Q: The target is an ABC-type transport auxiliary lipoprotein component domain-containing protein from Gemmatimonadota: MRRWSLAFVLLAACYPTTTRPAMTPVPSADVAEWELFVPEATRALALALDADSIPVSRTEPNDGWLETPWFDARTLKPTTRRPLGDETVRLRAWIDPSQPNHSAITVEIVYRPVADPSRDGRSLERQVNAAHPVAQRVAAVMAKLVKLYGEPKVVSR

The starting design is a 66-residue minibinder: MFYFISFAREFLRRNGSPEEEQYFRELERFFFRRLERVEREGDEGARAEVERVAEKMIRFISPLRQ

Predicted starting complex, target first:
Amino acid sequence: MRRWSLAFVLLAACYPTTTRPAMTPVPSADVAEWELFVPEATRALALALDADSIPVSRTEPNDGWLETPWFDARTLKPTTRRPLGDETVRLRAWIDPSQPNHSAITVEIVYRPVADPSRDGRSLERQVNAAHPVAQRVAAVMAKLVKLYGEPKVVSR
Amino acid sequence: MFYFISFAREFLRRNGSPEEEQYFRELERFFFRRLERVEREGDEGARAEVERVAEKMIRFISPLRQ
């Protein structure tokens, strides 16, 4: 990769820097594949989550990114309280090109089970369990979207 | 990677479907936008993302050539 940087400069001149955070989803995040290119899949997810009162605060269709702030799991409203325990959660989604006219959708819903000032907050984040009310709400949204855009036959990666 | 991308663009323009061409352009955007992040921030996660996209680009083109 680095040996190609000099030759690469000529091709890179027109691309603005990605706004998507350089982090990987938690290992237990939900994964789906939809018959949409990345920008359309990102917008479709954002619209569906918003329609279900999930407080999407940032959508980056061209980067395949969507996120909420920390929000109260009971009221679904953004909060500035320090995130601790599963009553305060955050949703993130990665939308990646998977094959022509298809995107891979990875959704995580996380909380911080402990406060530890000596560790980075992301390292403390854990996926909520499937019984969590927000997880159930988002699973229902995803189930509806799979019916609209999901591939009837699974395509291996 | 410069030579590969230039070749792949022309190969798909001549031989690929519109969907394959659009998919490769999508991968190019993902690759270059993340490479800009690596150059600005130097983050290990950002570098790994660039490498994963590059691998997807190569794996997509290789079977089509053969």
């Amino acid at each position: 990769m680095r040996r190609w940087s000099l030759a690469f400069v000529l091709l890179a001149a027109c691309y603005p820097t990605t706004t998507r955070p350089a982090m990987t989803p938690v290992p237990s995040a939900d994964v789906a594949e939809w018959e949409l290119f990345v920008p359309e899949a990102t917008r479709a997810l954002a619209l569906a989550l918003d329609a279900d009162s999930i407080p999407v605060s940032r959508t980056e269709p061209n980067d395949g990114w969507l996120e909420t702030p920390w929000f109260d799991a009971r009221t679904l409203k953004p909060t500035t309280r320090r995130p601790l325990g599963d009553e305060t959660v955050r949703l993130r989604a990665w939308i990646d090109p998977s094959q022509p006219n298809h995107s891979a959708i990875t959704v995580e819903i996380v909380y911080r089970p402990v406060a530890d000032p000596s560790r980075d907050g992301r390292s403390l984040e854990r996926q909520v369990n499937a019984a969590h009310p927000v997880a159930q709400r988002v699973a229902a949204v995803m189930a509806k979207l799979v019916k609209l855009y999901g591939e009837p036959k699974v395509v291996s990666r | 990677m410069f030579y590969f991308i230039s070749f792949a663009r022309e190969f798909l323009r001549r031989n690929g479907s519109p969907e394959e061409e659009q998919y490769f352009r999508e991968l190019e955007r993902f690759f270059f936008r993340r490479l800009e992040r690596v150059e600005r921030e130097g983050d290990e996660g950002a570098r790994a993302e660039v490498e994963r996209v590059a691998e997807k680009m190569i794996r997509f083109i290789s079977p089509l050539r053969q």

Where do they meet?

A: Mainly along binder helix 2, which spans target F8 to R20, F37, V38, D63 and P97 to P100. All structures and outcomes here are computed, with no experimental confirmation.

Q: The first step edits binder helix 2 with E26→S, R29→N and R33→S. What happens?

A: E26 touches target F37 and V38, R29 touches target Y15, and R33 lies along target Y15 to T18, pairing with D63. The modelled interface deteriorates sharply, leaving no reliable pose. No single edit can be blamed.

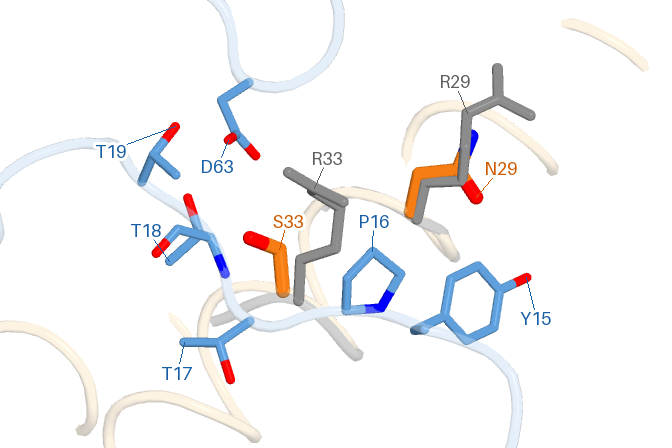
R33→S and R29→N on the earlier pose, near target Y15 to T19 and D63, with old side chains gray, new ones orange and target residues blue. In every panel, a dashed line is a polar contact in that particular model; the text follows the consensus of the predictions, so the two can differ.

Q: What about F30→H, in the same helix?

A: F30 nestles against target V38, D63 and P97. The interface deteriorates badly, and the binder's placement becomes uncertain. Histidine is probably too polar for this patch.

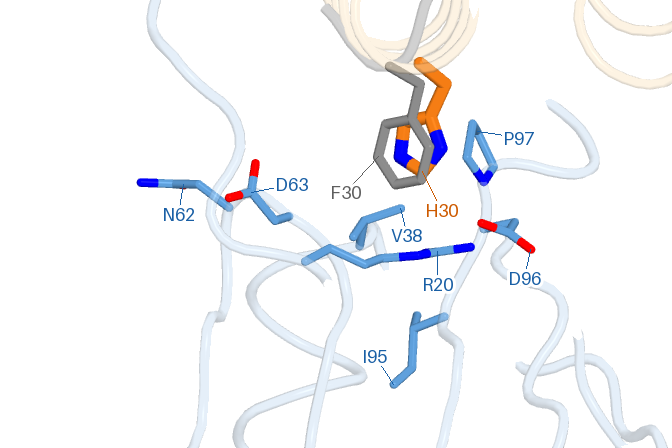
F30→H among target V38, D63 and P97.

Q: And R34→V?

A: R34 hydrogen-bonds to target T18 and D63 and salt-bridges the latter, despite target R20's like charge nearby. A large deterioration follows. Valine holds no steady contact and the pose shifts, suggesting that arginine anchors the helix.

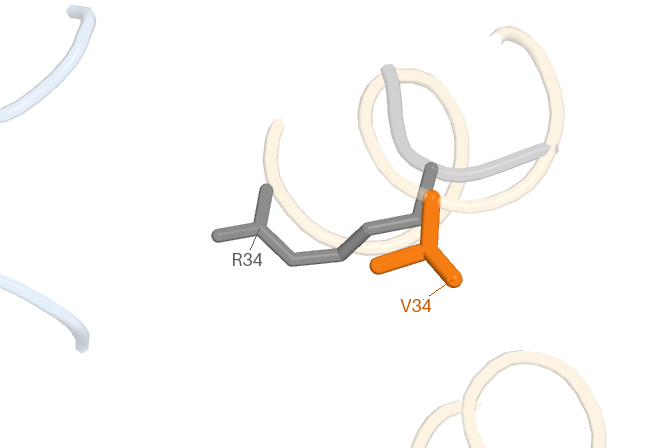
R34→V, with the old binder laid onto the new pose.

Q: What does E36→N do?

A: E36 rests against target T17. The modelled interface improves, making this the best design so far. N36 and binder R40 now both hydrogen-bond to the backbone of target A12 and Y15. Unlike glutamate, asparagine can donate hydrogen bonds to backbone carbonyls, which may explain the gain.

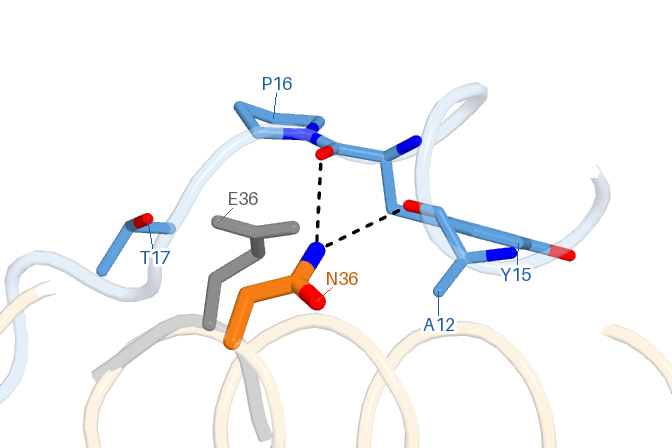
E36→N beside target A12, Y15 and T17.

Q: Keeping N36, how does R40→F fare?

A: R40 makes those backbone bonds, and the interface deteriorates on replacing it. Phenylalanine only grazes target A12; its inability to supply the bonds is the likely cost.

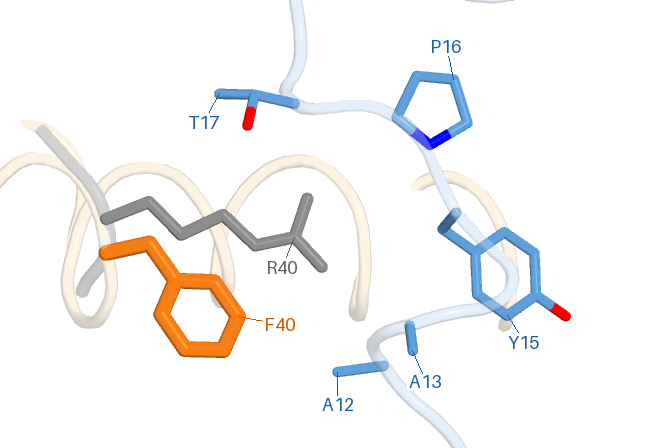
R40→F near target A12, Y15 and T17.

Q: What about Y23→D, F30→V and E41→Q, along helix 2?

A: Y23 covers target P97 to P100, bonding to the S98 backbone. F30 meets target V38, D63 and P97, while E41 brushes target T17. The interface deteriorates severely, with no dependable pose. Losing both aromatic rings is a plausible cause, though the edits are not separated.

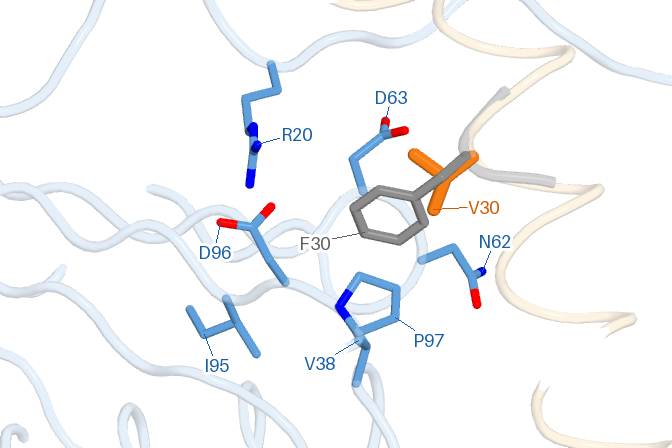
F30→V on the earlier pose, near target V38, D63 and P97.

Q: And Y23→F with R37→K?

A: Y23 has those same contacts, and R37 touches target T17 and bonds to the target backbone at T18 and R20. The interface is essentially unchanged, so neither edit stays. Both positions lose their hydrogen bonds, but F23 keeps its packing and binder E41 gains a bond to target T17. The ring seems more important than its hydroxyl.

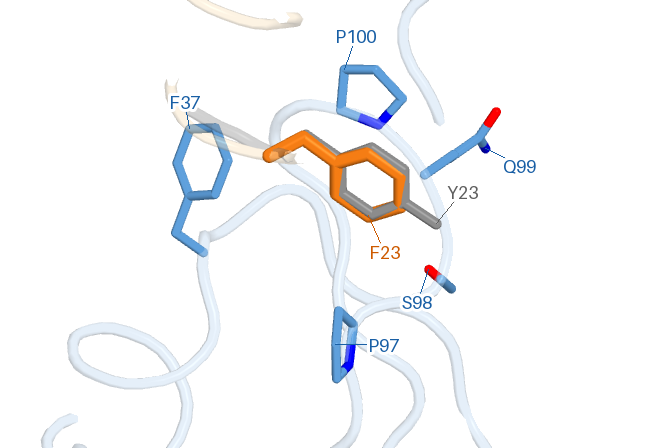
Y23→F beside target F37 and P97 to P100.

Q: What does M1→E do at the binder's tip?

A: M1 leans on target F8. The interface holds level, and the edit is dropped. Glutamate hardly reaches that ring, so this contact appears dispensable.

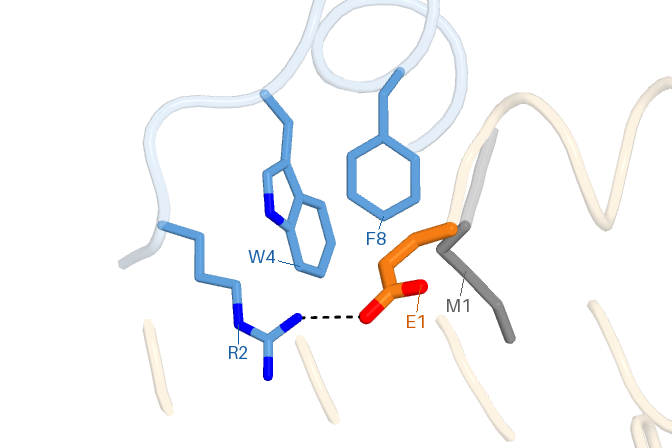
M1→E near target R2, W4 and F8.

Q: Back in helix 2, what about F31→M?

A: F31 also touches target F8. Here the modelled interface deteriorates. Methionine keeps the contact, while one bond from binder R40 moves from target A12 to A13. The contacts offer no clear explanation.

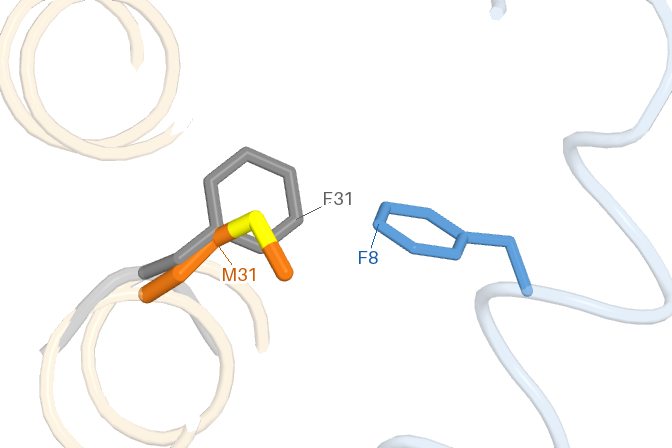
F31→M beside target F8.

Q: Suppose Y23→F and R37→K come with F32→M?

A: Y23 and R37 start as before, and F32 sits among target F8, L11, A12 and Y15. There is little change, and nothing carries forward. F23 and K37 retain packing without their hydrogen bonds. M32 reaches the same partners, suggesting that a flexible hydrophobic side chain suffices.

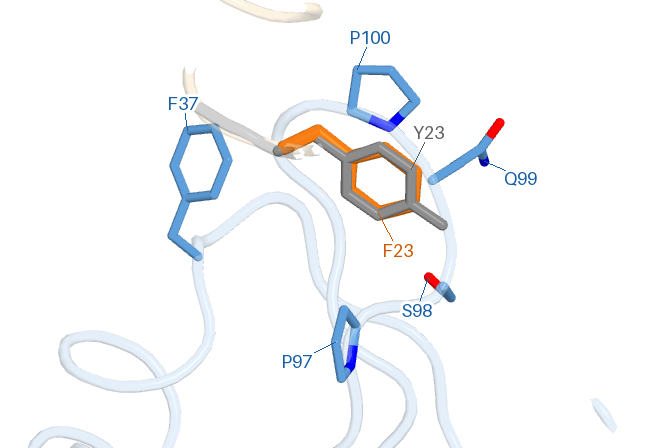
Y23→F near target F37 and P97 to P100.

Q: How about R33→N and L35→V, plus F60→V in helix 3?

A: R33 contacts target P16, T18 and D63, L35 touches target F8, and F60 touches target P100. The interface stays about level, and the edits are set aside. Both valines lose contact. N33 gives up the salt bridge but keeps its backbone bond to target T18. New bonds from binder R29 and N36 to the target backbone may compensate.

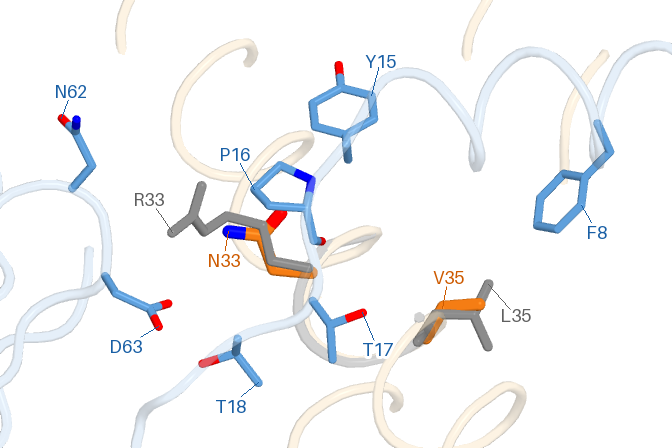
R33→N and L35→V near target F8, P16, T18 and D63.

Q: And L35→F alone?

A: L35 touches just target F8. The interface neither improves nor deteriorates appreciably, so leucine stays. Phenylalanine also reaches target W4 and A12, but that extra packing apparently adds little.

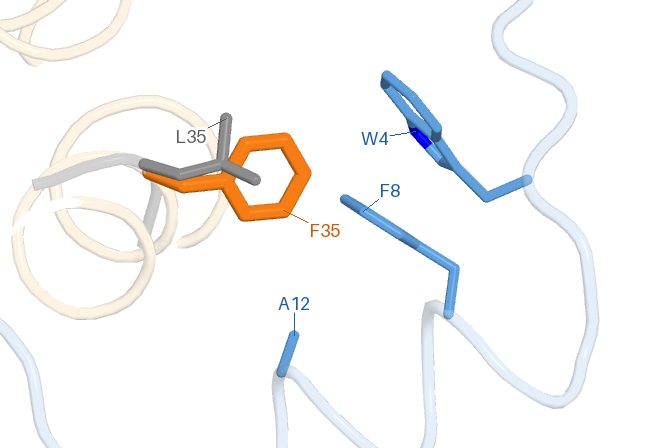
L35→F among target W4, F8 and A12.

Q: What follows from E19→N, R37→K and R65→M?

A: In helix 2, E19 skims target F37, P100 and N101, and R37 bonds to target T18 and R20. R65, in helix 3, has no lasting contact. The modelled interface improves, and all three edits are kept. N19 settles against target F37, K37 touches target T18, and M65 stays free, while binder R40 and E41 engage target T17. Since earlier steps containing R37→K were neutral, N19 may be responsible, but it is never tested alone.

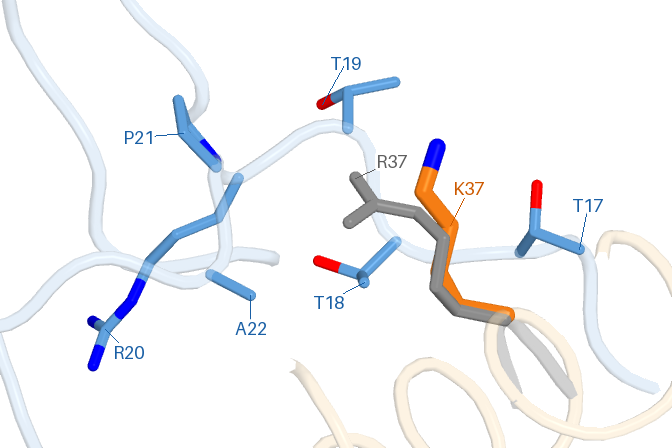
R37→K beside target T17 to A22.

Q: From there, what about M1→E, N36→Q and K37→Y?

A: M1 touches target F8, N36 bonds to target A12 and Y15, and K37 touches target T18. The interface deteriorates against the best design so far. E1 loses contact, Y37 lies against target T17 and T18, and neither Q36 nor binder R40 holds the backbone bonds. Glutamine may be too long for that network, though the other edits could contribute.

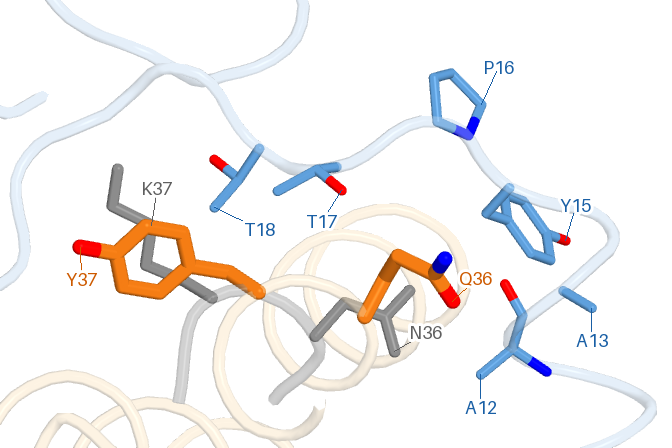
N36→Q and K37→Y near target A12, Y15, T17 and T18.

Q: And Q22→R with R29→S, in helix 2?

A: Q22 rests on target F37, and R29 on target Y15. This step improves the modelled interface, and both edits stay. Those contacts persist, R22 adds a salt bridge to target E40, and binder R33 reaches target N62. The new charge pair is a plausible reason, although serine's share is unknown.

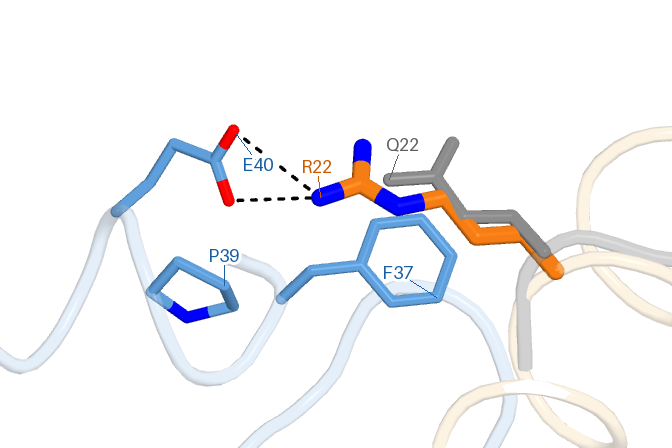
Q22→R beside target F37, P39 and E40.

Q: What does N19→K do?

A: N19 lies against target F37. The interface is much the same, so asparagine remains. Lysine additionally reaches target N101, without evident benefit.

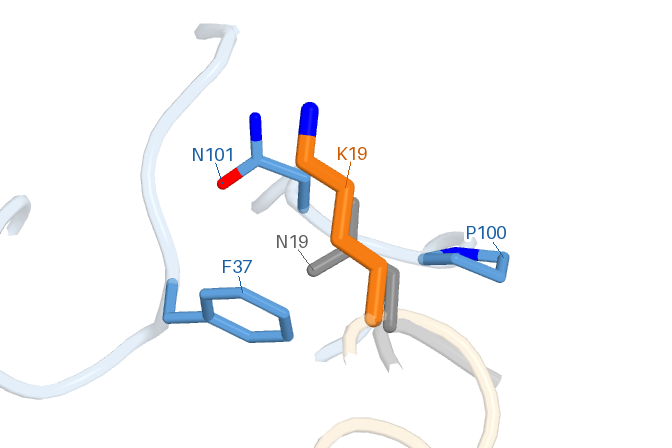
N19→K near target F37, P100 and N101.

Q: Which design is best overall?

A: The one carrying E19→N, Q22→R, R29→S, E36→N, R37→K and R65→M, whose interface is confidently predicted and greatly improved over the start: MFYFISFAREFLRRNGSPNEERYFRELESFFFRRLNKVEREGDEGARAEVERVAEKMIRFISPLMQ

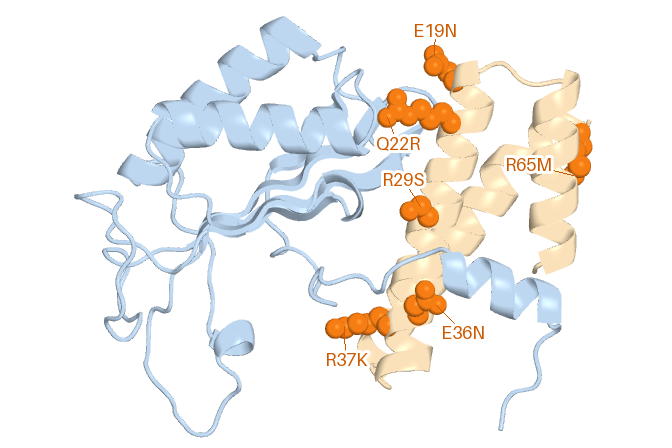
The final complex, with the target pale blue, the binder pale orange and side chains differing from the start as orange spheres.

Q: So what does this target want from a binder?

A: The predictions favor a helix with F30 against target V38 and P97, R34 paired with target D63, and N36 and R40 donating hydrogen bonds to the target backbone at A12 and Y15. They also favor phenylalanine at binder position 31. Combined edits suggest an aromatic ring at 23 along target P97 to P100, a hydrophobic side chain at 32, and arginine at 22 facing target E40. Binder positions 1 and 35 look tolerant.

The predictions argue against a polar or small residue at 30, hydrophobic replacements for R34 or R40 and, less certainly, a longer amide at 36.